Student: The target is S23 ribosomal protein from the FCB group: MREYGFEKLSVWQNSRKLVKQVYCLTKQLPSEEKFGLSSQMQRAIVSVSSNIAEGASRAGNKDQSHFYQTAYASLMEVLCQLMLCFDLGFIKEEKYNNIREAIDKISYQINQLRNSALNKPSQPSQPSQPSQPSKPSQSK

The starting antibody Fv is: VH: QITLKESGPTLVKPTQTLTLTCTFSGFSLSSGFTDESWIRQPPGKALEWLASIDWMDDKDYNPSLKSRLTVTKDTSKNQVVLTMTNMDPVDTATYYCARDDGPGFDYWGQGTLVTVSS VL: DIQMTQSPSSLSTSVGDRVTITCRASQDVYKMLAWYQQKPGKAPKLLIYDASKLASGVASRFSGSGSGTDFTFTISSLQPEDVATYFCQQDLDTPYTFGQGTKLEIK

The two are predicted to dock like this:
């Protein structure tokens, strides 16, 4: 069985565990949140793992950094949503602390990947997506 | 008050399988959000993490020992069980169970010394 | 695997003295470092987590600092009950790994 490069990354393996934790947590939320916090958290946490894998599969340093930054942003969205779950009384402090610690570890590891990608000398890349996609509308 | 207690044999012969049980009191494994781990300490040596089982029943093993280790949780008995196959005299150590609620191993059992010899 | 190296391996000093123990990780572990106290015949007790945060019920004379690869554990004023072996532990990645320990004695 072939093992792809992203499968060897501890941050990706840790993000898989976090996906399971978030899915388990969202099943315990009130049914009113099925299309609210539950759906939003599930989408955001899957995006974390997906963007780590995509970044690791890219040849260009700028492409890699972009996907790792998107993974980081999605992880911060999960953190926000976790804090909302705690504030609304949907989870107790022990569960909040456990998941928060996992988020802290993964956020640091994503930054390590992004810094590693930025510090590599540019090399001829394999054919991949265009290196300069159209910018989305700016909202900041 | 949270306590952990290891139980099992204190003397094991080489090649035999070790089974250790950790019993939790003052804390429910069925409703907790913590990880439970097995950690050993050979006499006079550093602690070595062996295995963990989390509140979702997901398991993680020290890669150097993974083929010999199995960890399971029985929430009805509030217990975590470690099985380690093919014991060798180098496996002589004090075996601890410990709880981790995120930031570190905050509760430990008293440990049980397991001696592996002929 | 991330190797954890402590210094010194043993230390003998007087009640009231300041004690400093160092821990070095073979690779960057961020702040994911804990310190434990272990008395003879007893299980380890968590003192410090996330490099610098005091565990619940732990005396304020204990402190930790550092990030990345270099960490320091300090007892500001040694008490007789602090005679023990002290271990650092990284909890960034599995396998979680411990330092070899520092035995602390009173002269």
């Amino acid at each position: 069985m072939r093992e792809y490069g992203f499968e060897k990354l501890s941050v990706w393996q840790n993000s898989r565990k976090l996906v399971k934790q978030v899915y388990c947590l969202t099943k315990q939320l009130p049914s009113e949140e099925k299309f609210g916090l539950s759906s939003q958290m599930q989408r955001a946490i899957v995006s974390v793992s997906s963007n780590i894998a995509e970044g690791a599969s890219r040849a260009g340093n700028k492409d890699q950094s972009h996907f790792y930054q998107t993974a980081y942003a999605s992880l911060m969205e999960v953190l926000c949503q976790l804090m909302l779950c705690f504030d609304l009384g949907f989870i107790k402090e022990e569960k909040y602390n456990n998941i928060r610690e996992a988020i802290d570890k993964i956020s640091y590891q994503i930054n390590q990947l992004r810094n590693s990608a930025l510090n590599k000398p540019s090399q001829p890349s394999q054919p991949s997506q265009p290196s300069q996609p159209s910018k989305p509308s700016q909202s900041k | 008050q949270i306590t952990l207690k290891e139980s099992g044999p204190t003397l094991v012969k080489p090649t035999q399988t070790l089974t250790l049980t950790c019993t939790f009191s003052g804390f429910s494994l069925s409703s907790g959000f913590t990880d439970e781990s097995w950690i050993r300490q050979p006499p006079g040596k550093a602690l070595e993490w062996l295995a963990s089982i989390d509140w979702m029943d997901d398991k993680d093993y020290n890669p150097s020992l993974k083929s010999r280790l199995t960890v399971t949780k029985d929430t009805s008995k509030n217990q975590v069980v470690l099985t380690m196959t093919n014991m060798d005299p180098v496996d002589t150590a004090t075996y601890y169970c410990a709880r981790d609620d995120g930031p570190g191993f905050d509760y430990w059992g008293q440990g049980t010394l397991v001696t592996v010899s002929s | 695997d991330i190797q954890m190296t402590q210094s010194p391996s043993s230390l003998s000093t007087s009640v009231g003295d300041r004690v400093t123990i160092t821990c070095r990780a073979s690779q960057d572990v961020y702040k994911m470092l804990a310190w434990y106290q272990q008395k003879p015949g007893k299980a380890p007790k968590l003192l410090i987590y996330d490099a610098s945060k005091l565990a619940s019920g732990v005396a304020s004379r204990f402190s930790g600092s550092g990030s990345g690869t270099d960490f320091t554990f300090t007892i500001s004023s040694l008490q007789p009950e602090d005679v023990a072996t002290y271990f650092c532990q990284q909890d960034l990645d599995t396998p979680y790994t411990f330092g070899q320990g520092t035995k602390l004695e009173i002269k």

Tutor: Every structure and binding outcome here is predicted rather than measured.

Student: Numbering each chain sequentially, if we introduce VL Y30V and M32E, should we expect the binder to improve?

Tutor: No, expect a decline. VL Tyr30 lies against target Tyr108, and VL Met32 against target Asp104 and Lys105. Glutamate might be repelled by Asp104, but the mutant has no reliable pose, and neither substitution can be blamed alone.

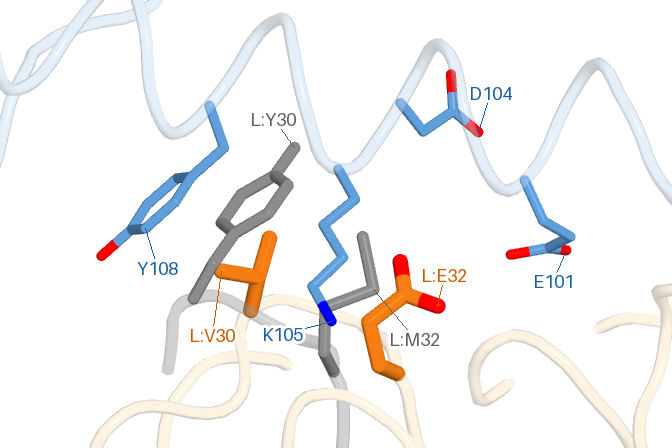
VL Y30V and M32E, old side chains gray and new ones orange, with target Glu101, Asp104, Lys105 and Tyr108 in blue. The close-ups each come from a single predicted structure, whose polar contacts are dashed; the description keeps to bonds found in a majority of the models.

Student: Would you expect VL L92Q to loosen the binder's hold?

Tutor: Yes, the predicted hold loosens. Leu92, in CDR-L3, rests against target Gln109. Polar glutamine may replace that nonpolar surface poorly, though the mutant's placement is too uncertain to tell.

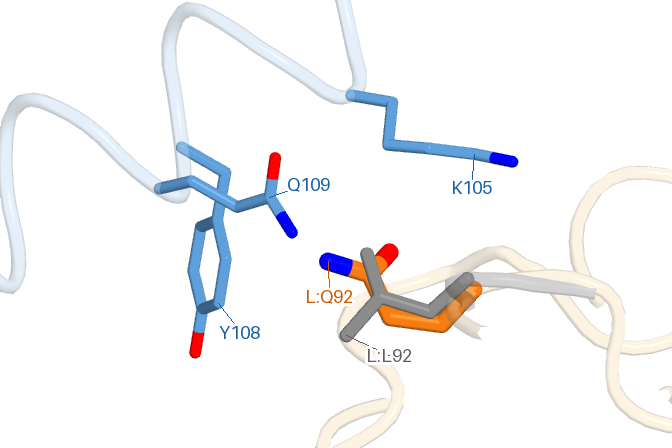
VL L92Q with target Lys105, Tyr108 and Gln109.

Student: With VL L92D and D93T, is predicted binding tightened or loosened?

Tutor: Loosened, by the look of the model. The pair removes both that leucine and the aspartate that hydrogen-bonds to target Ser10. Either loss could matter, and the new contacts are unresolved.

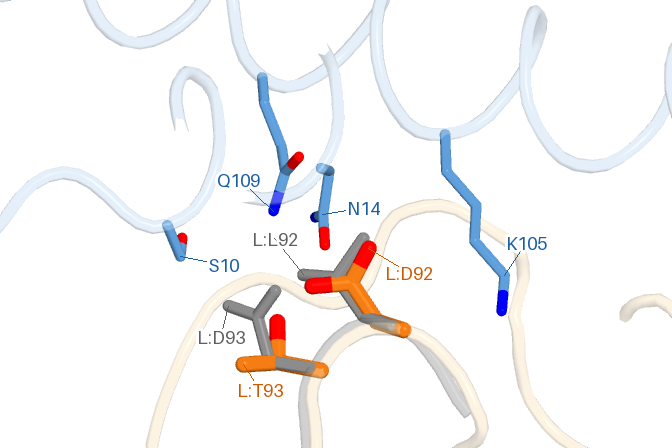
VL L92D and D93T laid onto the earlier pose, with target Ser10, Asn14, Lys105 and Gln109.

Student: Would swapping the starting design for the VH D101M mutant improve our hit?

Tutor: Yes, a predicted improvement, making it the best design so far. In CDR-H3, Asp101 only grazes target Glu94, Asn97 and Asn98. Methionine settles against Glu94 as the pose shifts. Plausibly, a flexible, neutral side chain suits this acidic neighbour better than another negative charge.

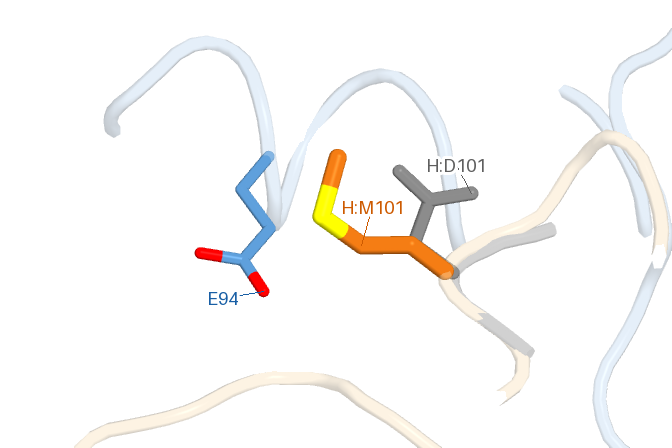
VH D101M with target Glu94, the old binder laid onto the new pose.

Student: Is adding VH P103H expected to increase affinity?

Tutor: No, no real change is expected, so proline stays. It has no consistent target contact, and histidine merely brushes target Asn97. The pose shifts and VL Asp93 gains a hydrogen bond to target Gln109, without evident benefit.

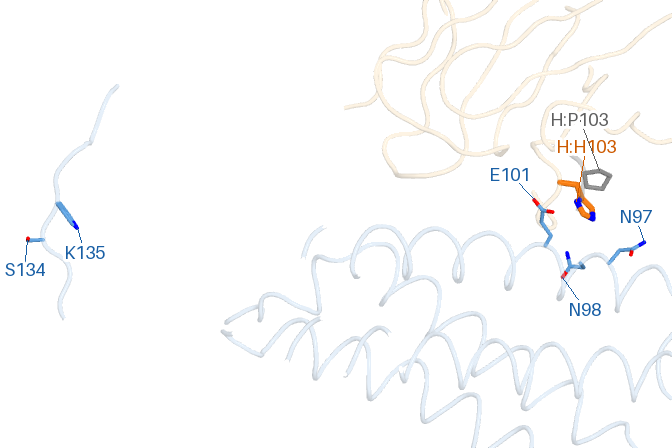
VH P103H with target Asn97, Asn98 and Glu101.

Student: Tell me whether VL T94V affects predicted binding.

Tutor: It doesn't appear to in the model, so threonine stays. Although the pose moves, neither side chain keeps contact with the target, which may be why exchanging a hydroxyl for a methyl matters little.

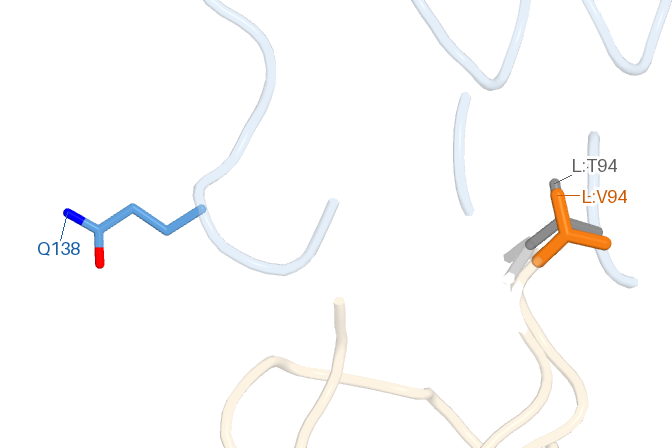
VL T94V with target Gln138.

Student: If we introduce VH W55Q and VL Y30T, should we expect improvement?

Tutor: No, expect a large decline. Trp55, in CDR-H2, lies against target Gln21 and Cys24 and hydrogen-bonds to Asn98, while VL Tyr30 meets target Tyr108. Losing two aromatic side chains probably strips packing from separate patches, but the mutant cannot be placed reliably.

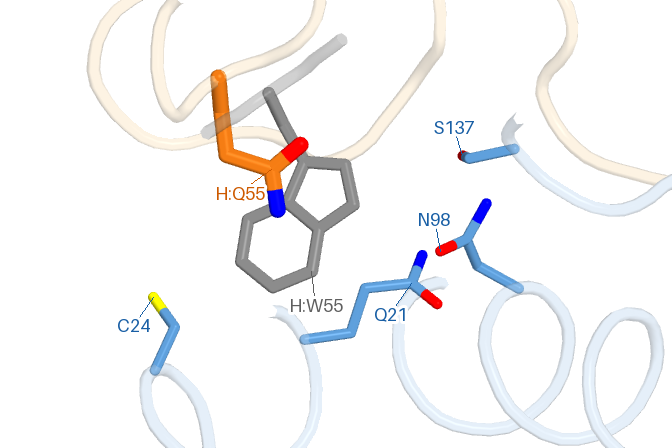
VH W55Q laid onto the earlier pose, with target Gln21, Cys24 and Asn98.

Student: Would you expect VH D58L to loosen the hold?

Tutor: No, the predicted hold is about the same, and Asp58 stays. Its salt bridge to target Lys20 gives way to a glancing leucine contact with target Arg16. In the shifted pose, VL Asp93 gains a hydrogen bond to target Gln109, which might offset the loss.

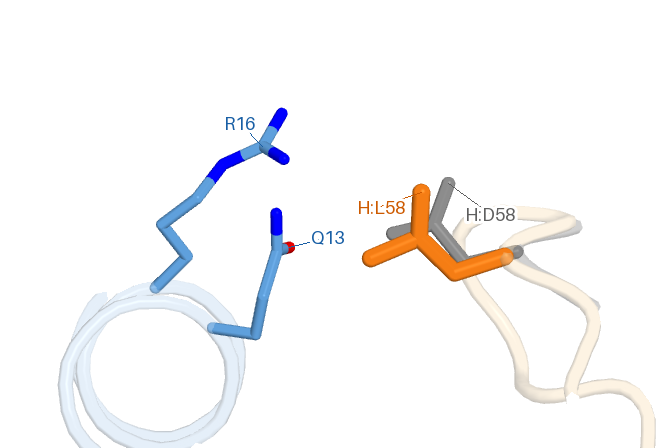
VH D58L with target Gln13 and Arg16, the old binder laid onto the new pose.

Student: With VL M32F, is predicted binding tightened or loosened?

Tutor: Greatly tightened, according to the model, so it joins VH D101M in the best design so far. This CDR-L1 position packs against target Asp104 and Lys105 both before and after. A rigid, flat ring may cover their carbon portions better than flexible methionine. The pose also shifts and VL Asp93 bonds to target Gln109, but that bond appears in mutants with no benefit, so it is unlikely to be the whole explanation.

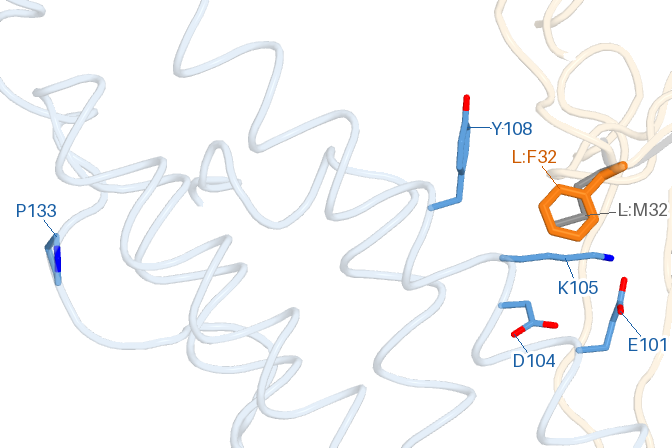
VL M32F with target Glu101, Asp104, Lys105 and Tyr108.

Student: Would swapping the best design so far for its VH F27I mutant improve our hit?

Tutor: No, it is predicted to be a lateral change, and is not kept. Neither residue steadily touches the target from this CDR-H1 position. Nearby VH Phe33 loses its backbone hydrogen bond to target Asn98, apparently at little cost.

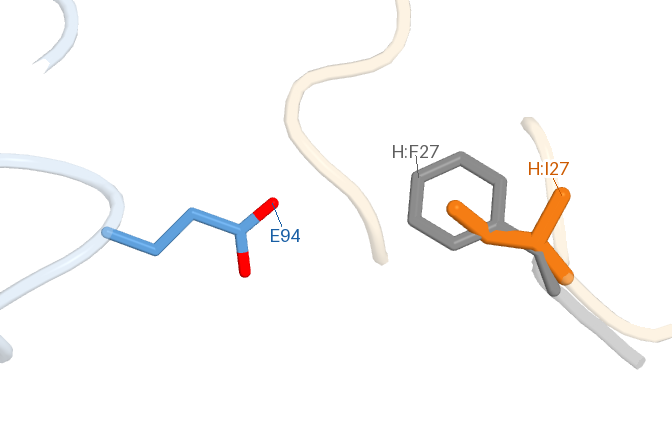
VH F27I with target Glu94.

Student: Is VL D28L expected to increase affinity?

Tutor: No, a large decrease is expected. Asp28, in CDR-L1, both hydrogen-bonds to and packs against target Tyr108. Leucine's side chain cannot make that bond and hardly reaches the tyrosine. The binder shifts, and VL Asp93 loses its hydrogen bond to target Asn14. VL Lys31 gains a salt bridge to target Asp104, and VL Phe32 and Leu92 now meet Tyr108, but these additions seemingly cannot replace the original polar contacts.

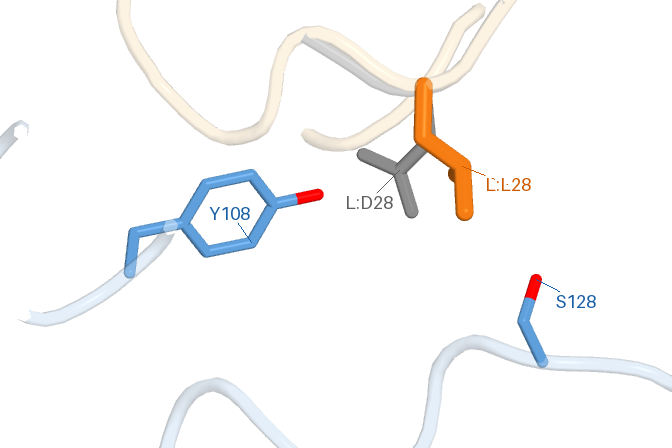
VL D28L with target Tyr108 and Ser128, the old binder laid onto the new pose.

Student: Tell me whether VH D58P with D60L affects predicted binding.

Tutor: It seems to: modelled binding weakens sharply, with no dependable pose. In the best design so far, these CDR-H2 aspartates form salt bridges, Asp58 with target Lys20 and Asp60 with target Lys17. Since an earlier design tolerates D58L, the cause may be losing Asp60, losing both charges, or proline constraining the loop.

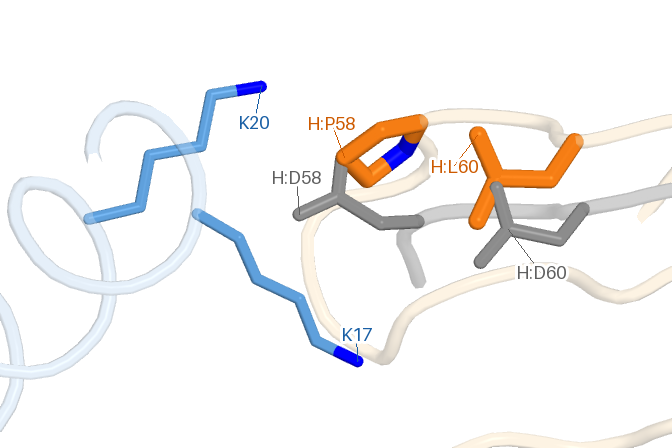
VH D58P and D60L with target Lys17 and Lys20.

Student: If we introduce VH W55Q and VL Y30F, should we expect improvement?

Tutor: No, expect a decline. VL Phe30 preserves the packing against target Tyr108. VH Gln55, however, only skims target Cys24, giving up tryptophan's contacts with Gln21 and Asn98. As the pose shifts, VH Met56 also parts from Cys24. That points toward the missing tryptophan, though no mutant isolates it.

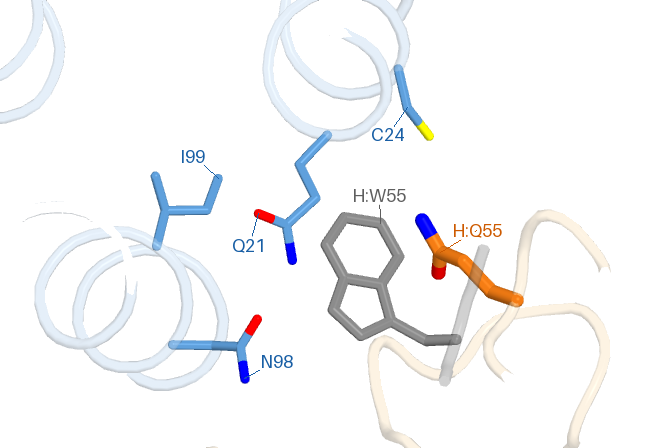
VH W55Q with target Gln21, Cys24, Asn98 and Ile99.

Student: Would you expect VH F33Y with P103F to loosen the hold?

Tutor: No, the predicted hold tightens, and both enter the best design so far. VH Phe33 packs against target Glu94, Lys95 and Asn98. Tyrosine narrows that packing to Glu94, adds a hydrogen bond to it, and keeps the backbone bond to Asn98. Where VH Pro103 scarcely reaches target Glu101, phenylalanine lies against both Asn97 and Glu101. VH Met101 also gains a backbone hydrogen bond to target Asn98. The hydroxyl, the new ring or both could be responsible.

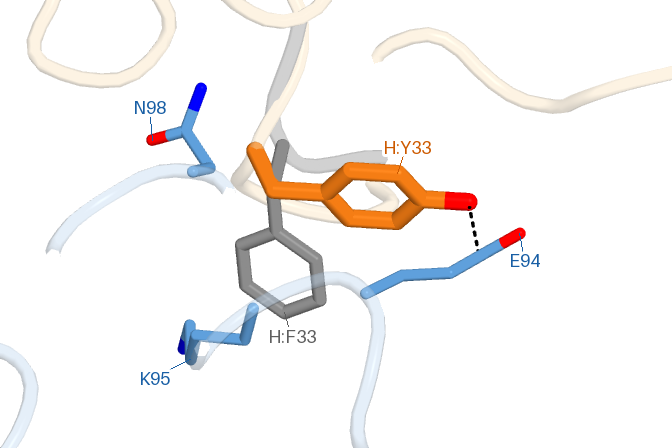
VH F33Y with target Glu94, Lys95 and Asn98.

Student: With VL Y30A and D50K, is predicted binding tightened or loosened?

Tutor: Seemingly neither in the model, so the pair is not kept. VL Ala30 still meets target Tyr108, and in CDR-L2, Lys50 turns a like-charge encounter with target Glu101 into a salt bridge. However, VH Met101 loses its backbone bond to target Asn98, and VL Leu92 its packing against target Gln109. Gains and losses may cancel.

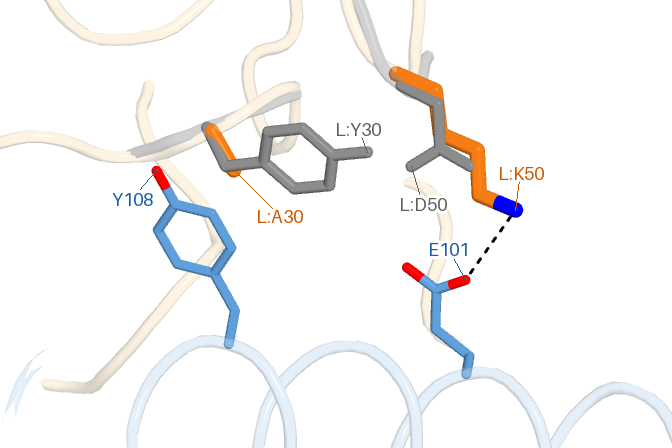
VL Y30A and D50K with target Glu101 and Tyr108.

Student: Which design ranks highest overall?

Tutor: The one carrying VH F33Y, D101M and P103F with VL M32F, predicted to bind far better than the start: VH: QITLKESGPTLVKPTQTLTLTCTFSGFSLSSGYTDESWIRQPPGKALEWLASIDWMDDKDYNPSLKSRLTVTKDTSKNQVVLTMTNMDPVDTATYYCARDMGFGFDYWGQGTLVTVSS VL: DIQMTQSPSSLSTSVGDRVTITCRASQDVYKFLAWYQQKPGKAPKLLIYDASKLASGVASRFSGSGSGTDFTFTISSLQPEDVATYFCQQDLDTPYTFGQGTKLEIK

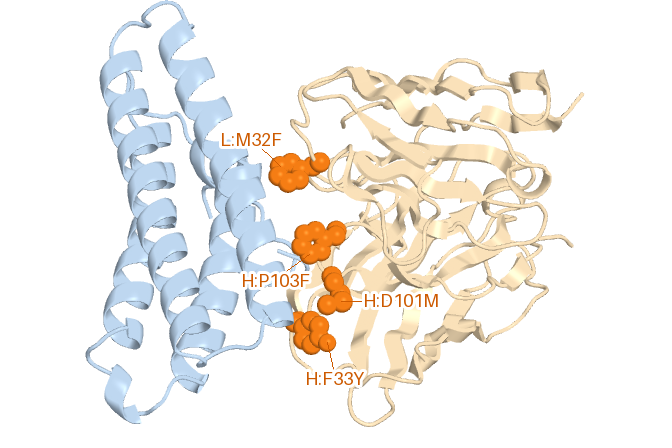
The final complex, target pale blue and binder pale orange, with side chains that differ from the start as orange spheres.

Student: What does this target want from a binder?

Tutor: The predictions favor sizeable, uncharged side chains against its helices. The clearest cases are VL Phe32 on target Asp104 and Lys105, and VH Met101 on target Glu94. VH Tyr33 and Phe103 are supported as a pair, reaching target Glu94, Asn97 and Glu101. Keeping VL Leu92 against target Gln109 is favored too, as, probably, is VH Trp55 against target Gln21 and Cys24.

Around that packing, they favor aspartates with polar partners: VL Asp28 for target Tyr108 and, less certainly, VH Asp58 and Asp60 for target Lys20 and Lys17. In the final model, VL Asp91 also pairs with target Lys105, and VL Asp93 bonds to target Ser10, Asn14 and Gln109, though neither is tested alone.

They disfavor leucine at VL 28, polar replacements at VL 92, aspartate at VH 101, and replacing those two CDR-H2 aspartates with proline and leucine. An extra hydrogen bond or salt bridge does not by itself ensure better predicted binding, so weigh it against what changes elsewhere.